A binder for this MarR family DNA-binding transcriptional regulator from Actinomycetes faced a chemically mixed site. Charged side chains, hydrophobic patches and exposed backbone lay close together across helices and loops, and any polar group that the binder covered would give up its contact with water.

Target sequence: MDTPVEAAIRAWLRLDAAFAAFNADLMAVHGLTGAQLGMLRLVAEFGGTTTLADLRTRLSLHPASLGQLIARLADKGLVAVSPDPDDQRRRVVQLTTAGERMIAEAPLAGPVRLRQELLDPEVLASLTEGFELAVEAFGLTDYAPNGRIRR

Starting minibinder, 79 residues: GFEDEVLRIFAEMEEVAKSSGDDSNARMDELGKELVDAAEENFSPELFEEYKDIAERYAGYFEPLDEFADAILRLIRRM

A model of the two together, with the target as the first chain:
Amino acid sequence: MDTPVEAAIRAWLRLDAAFAAFNADLMAVHGLTGAQLGMLRLVAEFGGTTTLADLRTRLSLHPASLGQLIARLADKGLVAVSPDPDDQRRRVVQLTTAGERMIAEAPLAGPVRLRQELLDPEVLASLTEGFELAVEAFGLTDYAPNGRIRR
Amino acid sequence: GFEDEVLRIFAEMEEVAKSSGDDSNARMDELGKELVDAAEENFSPELFEEYKDIAERYAGYFEPLDEFADAILRLIRRM
Repeated sequence: MDTPVEAAIRAWLRLDAAFAAFNADLMAVHGLTGAQLGMLRLVAEFGGTTTLADLRTRLSLHPASLGQLIARLADKGLVAVSPDPDDQRRRVVQLTTAGERMIAEAPLAGPVRLRQELLDPEVLASLTEGFELAVEAFGLTDYAPNGRIRR
Repeated sequence: GFEDEVLRIFAEMEEVAKSSGDDSNARMDELGKELVDAAEENFSPELFEEYKDIAERYAGYFEPLDEFADAILRLIRRM
């Protein structure tokens, strides 16, 4: 029987080990990170063709982060990026055949799965509270990025 | 300095993100390029690799701009 301390540590170790194993397998089998897979799936949600502007609006993404991630996918041949013929300031992102196959083959797991599964909002709130408590209880507050840029 | 430049870029990104349209999207792309260029110029090769990993993570997990900014500022403090 675990004490409350042992139970909390065990639960964290299980999540940590599971996520590490998933990411290692995703890289070894598919050559992708979870972030890369999540972006491919998002482009698919737009029907396989979209723009950087649409992706940014849909997800509140940081532009530098988005551009770099899209460039990495393009280097892998999983998307194609081209200027919008009607407005050179816009970039069109389109899944390639390889990108479509990757989405069909790669498992849906990790944090990106939360956007695609219908989980009870109360369950999501409990996850949020649990992760925030863990940062504090593990003494990690000073290492965690916060949501305030200023000031 | 480099930290001041990064803060200015993120502050402008926050303002640009409040609106939509082709002009604001184009400005966001310019600011993103400015950030990557500044990071590549100022971080050591090892820290620039960490910058790229952080940027990819935030793009893929769709986290807020202000948390990404804080993560980059923390990376700067390690210089």

Every verdict on binding came from a prediction, and the structures too were computed rather than measured. Each variant was compared with the template, meaning the best design up to that point. All mutations were in the binder.

## Variant 1: Asp22→Leu, Ala55→Tyr

Asp22→Leu changed helix 2 and Ala55→Tyr helix 3. The starting design could not be placed reliably on the target, so neither residue had known partners. Predicted binding was weaker, and the start remained the template. The variant's placement was also uncertain, leaving no contacts to explain the result.

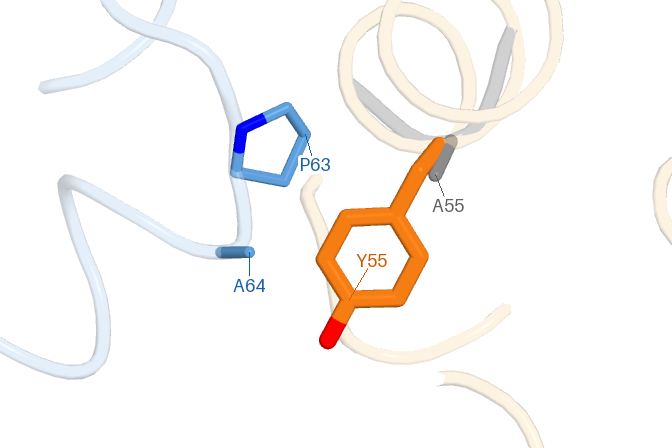
Ala55→Tyr near target Pro63 and Ala64, with the old binder laid onto the new pose, the old side chain gray, the new one orange and target residues blue. Only one of the repeated predictions is pictured each time, with dashes for its possible hydrogen bonds; a bond that most other predictions lack is treated as absent in the text.

## Variant 2: Glu56→Asp, Gly60→Ala

In helix 3, where contacts were still undefined, Glu56→Asp shortened an acid and Gly60→Ala added a methyl group. The pair was predicted to strengthen binding and entered the template. Asp56 formed a salt bridge with target Arg72, hydrogen-bonded to target Gln36 and rested against target Leu69. Ala60 met target Ala35, and its backbone hydrogen-bonded to target Arg115. Alanine may also have steadied the helix, but neither mutation could be credited alone.

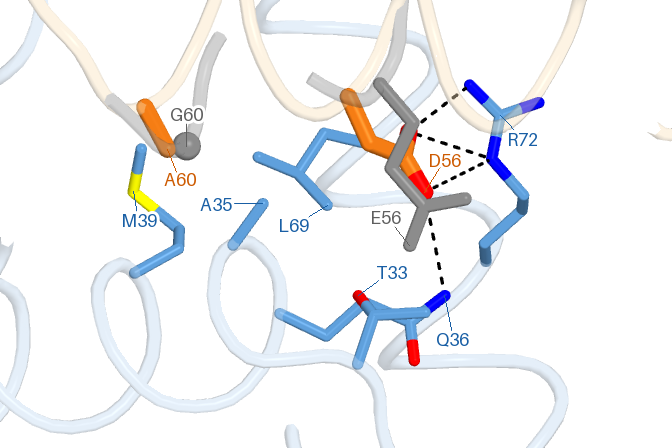
Glu56→Asp and Gly60→Ala with target Ala35, Gln36, Leu69 and Arg72.

## Variant 3: Asn25→Phe, Phe68→Leu

Asn25→Phe replaced a helix 2 residue that grazed target Ala53 and Arg56, and Phe68→Leu a helix 4 residue that just reached target Ser65. Together they were predicted to be very damaging and were dropped. The binder no longer docked convincingly. The new ring may have crowded the interface, or losing the old one may have loosened the binder's packing.

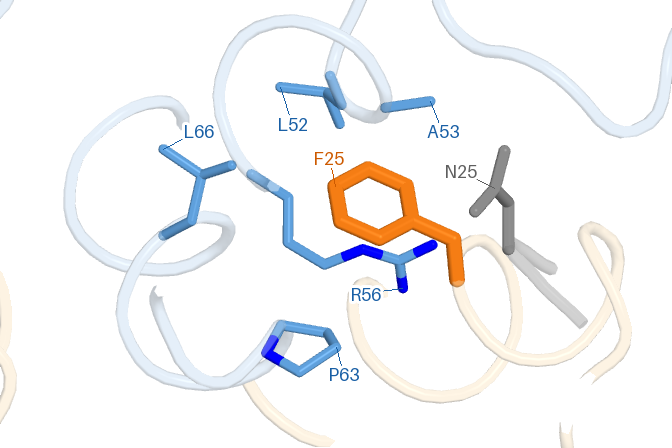
Asn25→Phe among target Leu52, Ala53, Arg56, Pro63 and Leu66.

## Variant 4: Val36→Glu

Val36→Glu put an acid in helix 2, where valine had leaned on target Gln68. Predicted binding was much stronger, and the mutation was kept. Glu36 retained that contact and added a salt bridge to target Arg72. Elsewhere, binder Glu14 paired with target Arg151, and binder Asn25 settled against target Arg56. A polar side chain probably suited the neighboring glutamine and arginine better than valine had, though the share owed to the charge itself was unclear.

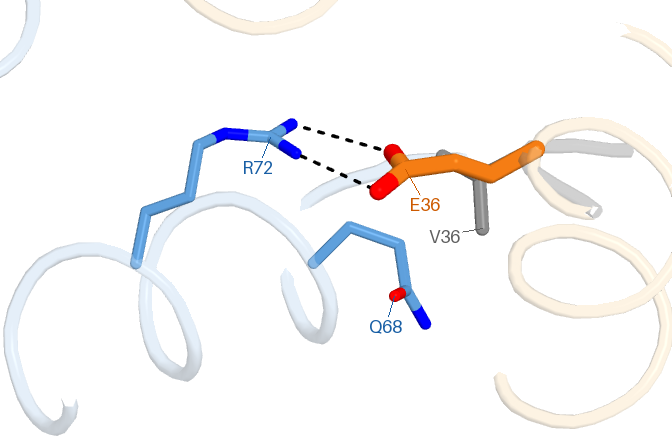
Val36→Glu beside target Gln68 and Arg72.

## Variant 5: Asn25→His, Phe62→Tyr

Asn25→His introduced a ring where asparagine lay against target Arg56. Phe62→Tyr added a hydroxyl to a loop residue contacting target Leu59 and Arg115. The combination was computed to be highly unfavorable, so the template stood. No dependable binding arrangement remained. Both side chains had grown, making crowding at either position a plausible cause.

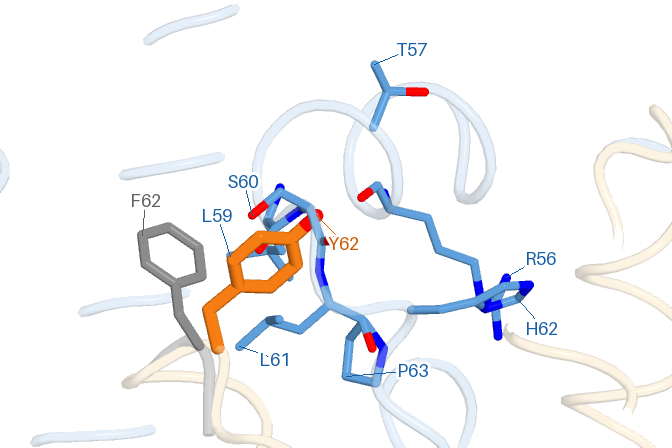
Phe62→Tyr near target Leu59, Leu61 and His62, with the variant laid onto the earlier design's pose.

## Variant 6: Asp22→Pro

Asp22→Pro removed a helix 2 acid that formed salt bridges with target Arg89 and Arg90 while sitting near the like-charged target Asp87. It was predicted to weaken binding and was not kept. Pro22 touched only target Arg89, and contacts from binder Glu14, Asn25 and Asp66 also disappeared. Such scattered losses suggested that proline's constrained backbone had shifted the binder, beyond simply removing a charge.

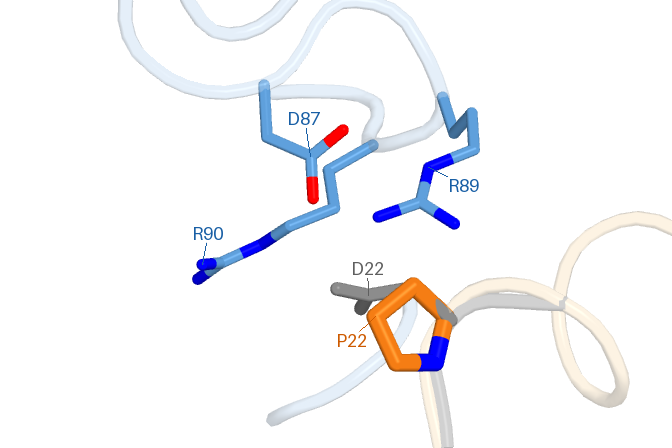
Asp22→Pro facing target Asp87, Arg89 and Arg90.

## Variant 7: Ser24→Ile, Glu36→Ser

In helix 2, Ser24→Ile replaced a hydrogen-bond partner of target His62, and Glu36→Ser shortened the residue engaging target Gln68 and Arg72. Predicted binding was far weaker, and both were discarded. The binder's position became uncertain. Losing two polar interactions at once might have been responsible, as might isoleucine's bulk, but these effects could not be separated.

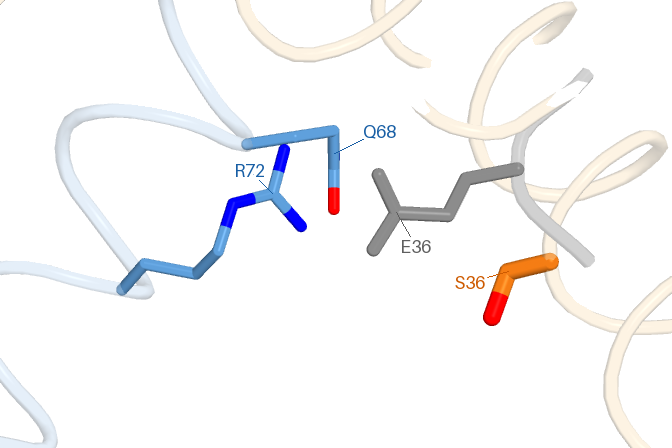
Glu36→Ser near target Gln68 and Arg72, with the variant laid onto the earlier design's pose.

## Variant 8: Asn25→Asp, Ala71→Val

Asn25→Asp placed a charge on the residue resting against target Arg56, while Ala71→Val enlarged a helix 4 residue with no consistent partner. This was predicted to be advantageous, and the variant became the template. Asp25 stayed against target Arg56 and hydrogen-bonded to target His62, and Val71 reached target Pro145. Binder Arg74 also gained a hydrogen bond to the backbone of target Tyr143. The gain could have come from an acid near arginine, from nonpolar contact with the proline ring, or from both.

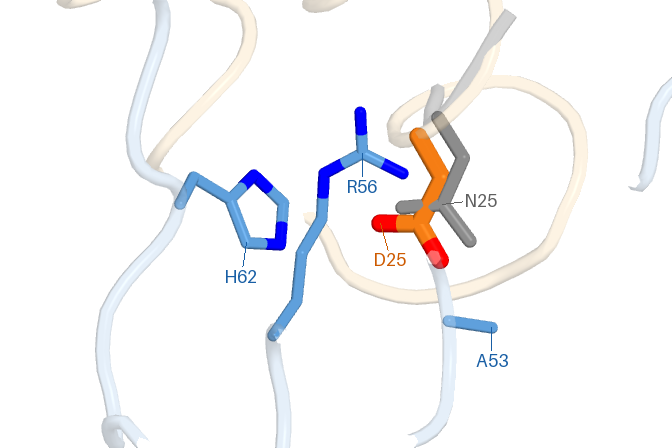
Asn25→Asp with target Ala53, Arg56 and His62.

## Variant 9: Ala26→Trp

Ala26→Trp greatly enlarged a helix 2 residue touching target Arg89. The mutation was predicted to be tolerated, without benefit, and the template stayed. Trp26 met the same arginine, but binder Asp22 lost its salt bridge there and binder Asp25 its hydrogen bond to target His62. Whatever the ring offered may have been offset by these losses.

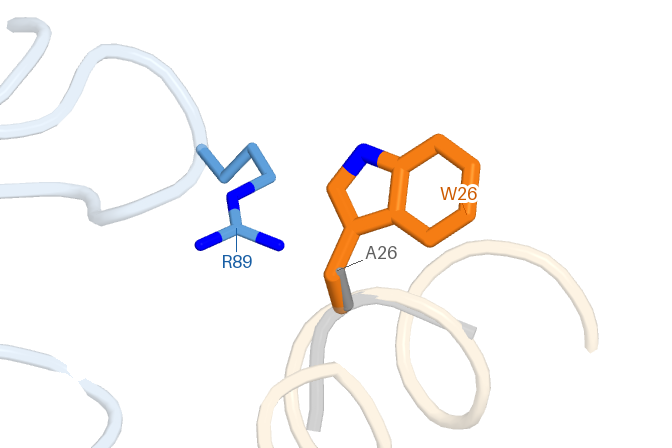
Ala26→Trp beside target Arg89.

## Variant 10: Met28→Phe, Ala55→Lys

Met28→Phe stiffened a helix 2 side chain lying against target His62 and Ala64. Ala55→Lys lengthened one in helix 3 that skimmed target Ser65. The pair was predicted to be very harmful and was rejected. Phe28 kept methionine's partners and Lys55 contacted target Ser65 and Gln68, so the contacts offered no clear explanation. A rigid ring may have fitted poorly, or lysine may have been unwelcome on an arginine-rich surface.

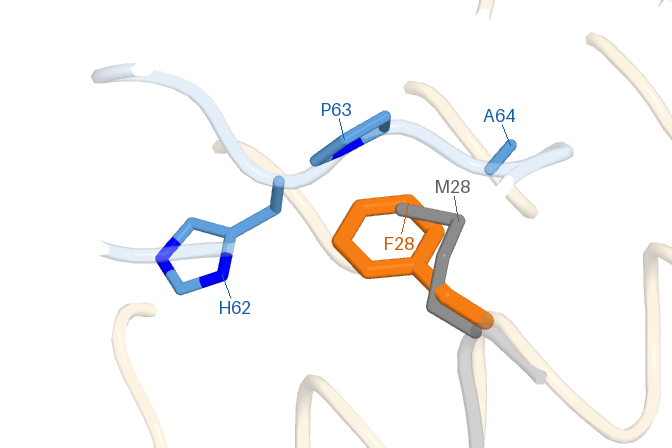
Met28→Phe against target His62, Pro63 and Ala64.

## Variant 11: Phe62→Gly, Glu63→Gly

Phe62→Gly and Glu63→Gly stripped two side chains from a binder loop. In this template, Phe62 contacted target Leu61, while Glu63 lay against target Pro63 and Ala64 and hydrogen-bonded to the latter's backbone. Predicted binding was stronger, and both glycines were carried forward. They made only glancing contacts, and binder Asp25 lost its hydrogen bond to target His62, so the contacts did not account for the gain. Glycine may have relieved crowding or allowed a more relaxed turn.

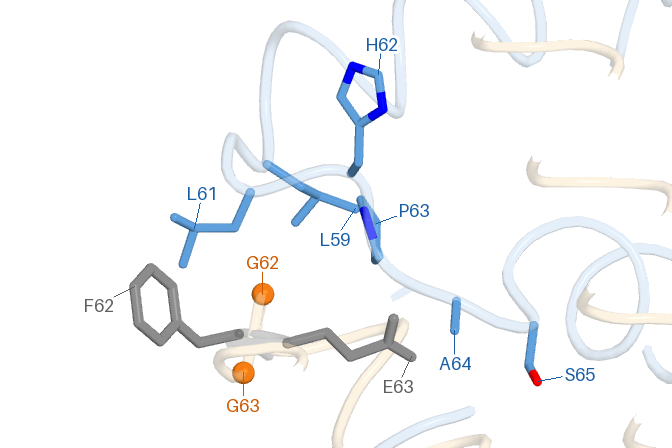
Phe62→Gly and Glu63→Gly near target Leu59, Leu61, Pro63 and Ala64.

## Variant 12: Val16→Ala, Glu36→Thr

Val16→Ala trimmed a helix 1 residue that brushed target His62, and Glu36→Thr removed the acid contacting target Gln68 and Arg72. Predicted binding was essentially unchanged, and the template was retained. Ala16 had no steady partner, while Thr36 stayed against target Gln68, joined by binder Lys33. The salt bridge from position 36 thus appeared dispensable here, perhaps because threonine was still polar and binder Asp56 remained available to target Arg72.

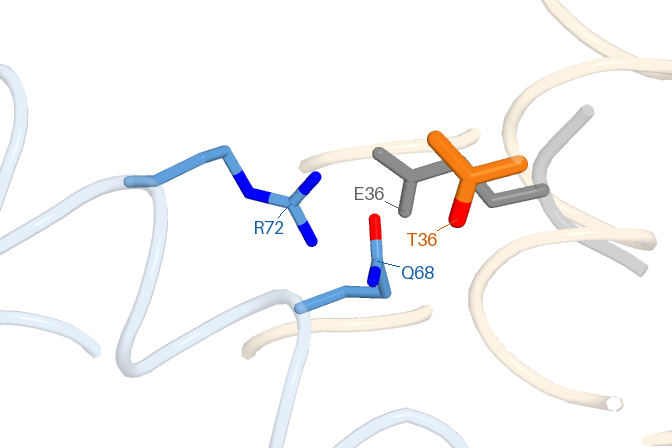
Glu36→Thr beside target Gln68 and Arg72.

## Variant 13: Ala11→Tyr, Ser19→Trp

Ala11→Tyr altered a helix 1 position without a regular target contact, and Ser19→Trp a loop position at the fringe of target His62. The two rings were predicted to be harmless but were not adopted. Tyr11 reached target Ile149, binder Asp4 paired with target Arg151, and Trp19 found no lasting partner. Extra contacts with this possibly mobile end of the target seemed to be worth little.

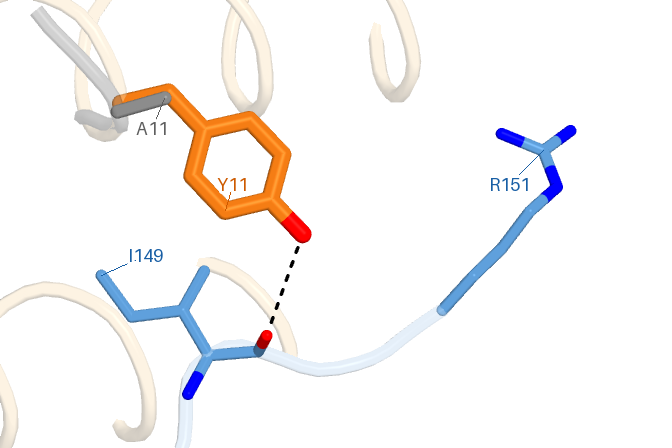
Ala11→Tyr near target Ile149 and Arg151.

## Variant 14: Asp25→Ser, Tyr58→Trp

Asp25→Ser removed the charge beside target Arg56, and Tyr58→Trp enlarged a helix 3 ring lightly touching target Pro63 and Pro145. The result was computed to be neutral, leaving the template in place. Ser25 hydrogen-bonded to target Arg56 and met target Ala53, while Trp58 remained peripheral. Serine's new bonds may have balanced the missing charge and a salt bridge lost between binder Asp22 and target Arg90.

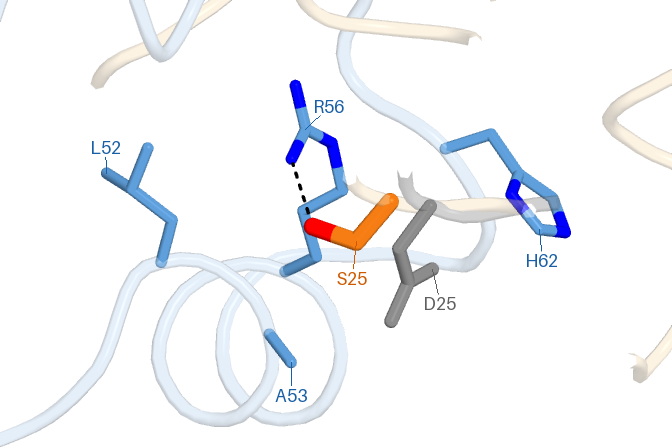
Asp25→Ser with target Leu52, Ala53, Arg56 and His62.

## Variant 15: Ala59→Trp, Asp70→Leu

Ala59→Trp enlarged a helix 3 residue loosely surrounded by target Met39, Leu59, Leu69 and the stretch from Pro63 to Leu66. Asp70→Leu replaced a helix 4 acid that touched target Pro145 and hydrogen-bonded to the backbone of target Asn146. These mutations were predicted to weaken binding greatly and were set aside. Trp59 pressed against target Pro63 through Leu66 and hydrogen-bonded to target Ser65, but binder Met28 and Phe68 lost nearby contacts. Leu70 kept its neighbors without the hydrogen bond. Tryptophan may have wedged the surfaces apart, although leucine could have shared the blame.

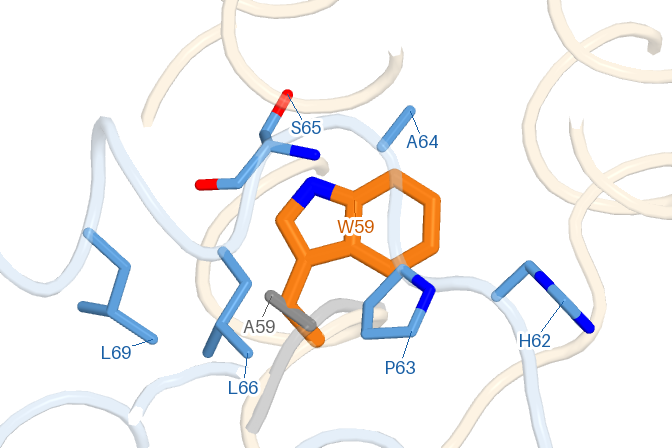
Ala59→Trp among target Pro63, Ala64, Ser65, Leu66 and Leu69.

## Variant 16: Asp22→Gly, Gly63→Ala

Asp22→Gly removed the acid paired with target Arg89 and Arg90, and Gly63→Ala added a methyl where the loop grazed target Leu61. Predicted binding hardly moved, and neither was kept. Gly22 made no stable contact and Ala63 remained marginal, but binder Asp25 gained a salt bridge to target Arg56. That bridge, with relief of repulsion from target Asp87, may have compensated. The result also suggested that proline's earlier cost involved more than lost charge.

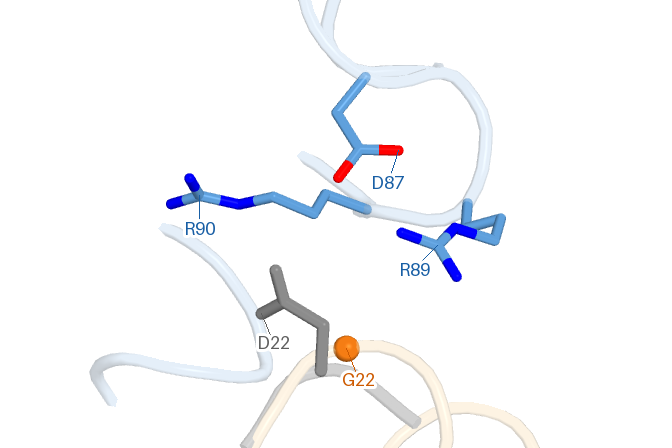
Asp22→Gly facing target Asp87, Arg89 and Arg90.

## Variant 17: Glu14→Met, Arg57→Met

Glu14→Met neutralized a helix 1 residue just reaching target Ile149, and Arg57→Met a helix 3 residue resting on target Ala35. The pair was predicted to be tolerated, with no gain to justify a new template. Each methionine only brushed the former partner, and binder Leu73 met target Ile149. Neither charge had been in a salt bridge with the target in this template, which may explain the indifference.

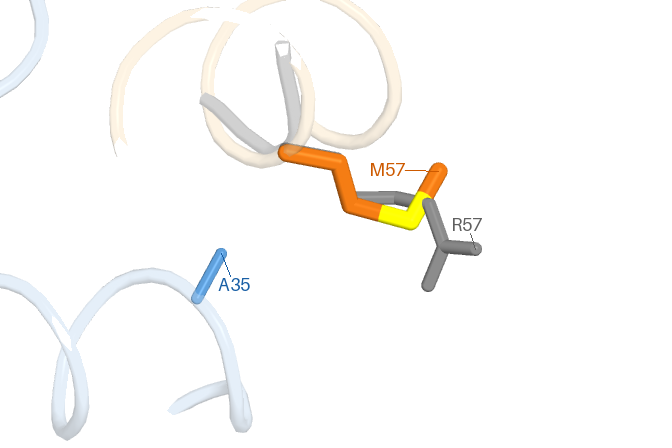
Arg57→Met beside target Ala35.

## Variant 18: Asp70→Tyr, Arg74→Lys

Asp70→Tyr and Arg74→Lys changed helix 4 residues that hydrogen-bonded to the target's backbone, the first at Asn146 and the second at Asp142, Tyr143 and Ala144. Binding was predicted to stay about the same, so the template held. Tyr70 lay on target Pro145, Lys74 made only faint contact, and those hydrogen bonds vanished. They may have contributed little because water could replace them.

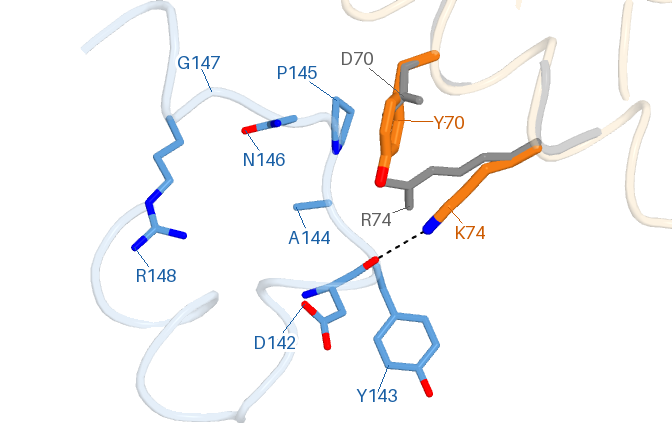
Asp70→Tyr and Arg74→Lys along target Asp142 through Arg148.

## Variant 19: Asp66→Ser, Asp70→Glu

In helix 4, Asp66→Ser changed a neighbor of target Gly147, and Asp70→Glu lengthened the acid at target Pro145 and Asn146. The mutations were predicted to be harmless but no help, and were left out. Ser66 kept its contact, while Glu70 hydrogen-bonded to the backbone of target Asn146, Gly147 and Arg148. Binder Tyr61 lost its bond to target Gly34. Either these changes cancelled, or bonds to the target's tail again mattered little.

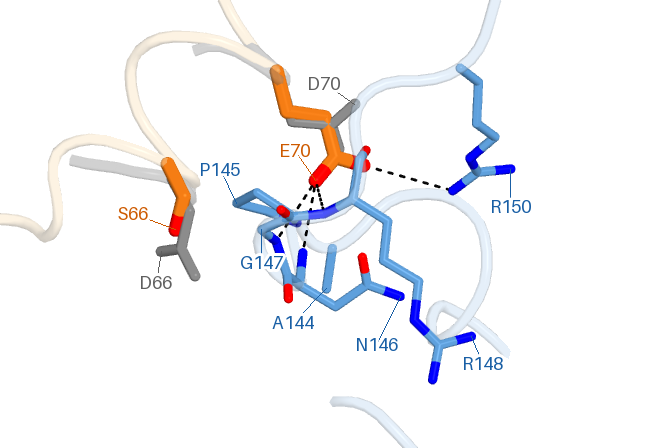
Asp70→Glu and Asp66→Ser near target Pro145, Asn146, Gly147 and Arg148.

## The best design and what the predictions favored

Variant 11 ranked highest, with predicted binding far stronger than that of the start. It carried Asn25→Asp, Val36→Glu, Glu56→Asp, Gly60→Ala, Phe62→Gly, Glu63→Gly and Ala71→Val.

Final sequence: GFEDEVLRIFAEMEEVAKSSGDDSDARMDELGKELEDAAEENFSPELFEEYKDIADRYAAYGGPLDEFADVILRLIRRM

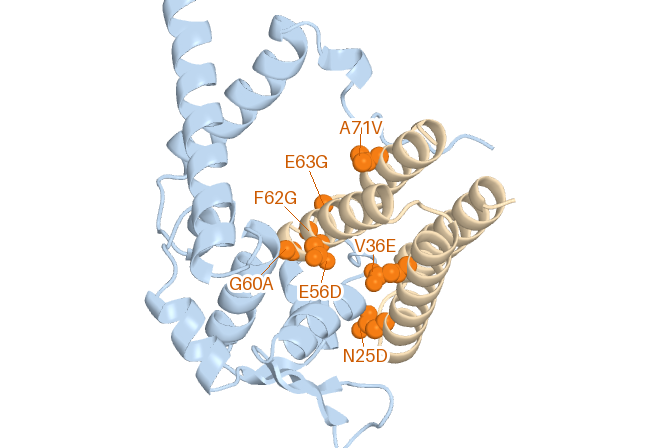
The whole final complex, with the target pale blue, the binder pale orange and side chains that differ from the start as orange spheres.

The predictions favored acidic or polar side chains facing the target's arginines. Binder Asp56 and Glu36 shared target Arg72, although threonine could stand in at 36. Binder Asp29 paired with target Arg56, beside a small polar residue, aspartate or serine, at binder position 25. Binder Asp22 and Asp23 engaged target Arg89, but the acid at 22 appeared replaceable.

Where the surfaces came closest, the favored designs had small residues: alanine at binder positions 55, 59 and 60, and glycine at 62 and 63, with alanine also tolerated at 63. Around them, binder Tyr61 hydrogen-bonded to target Gly34, Ala35 and Arg115, binder Met28 rested on target His62, and binder Val71 covered target Pro145.

The predictions argued against proline at binder position 22. Less certainly, because these mutations came in pairs, they disfavored rings at 25, 28 and 59, larger residues at 55, and giving up Ser24 and Glu36 together. Extra contacts with the far end of the target's tail brought no predicted gain. Overall, they favored a binder with compact side chains at the center of the interface and polar, often acidic, partners for the arginines around it.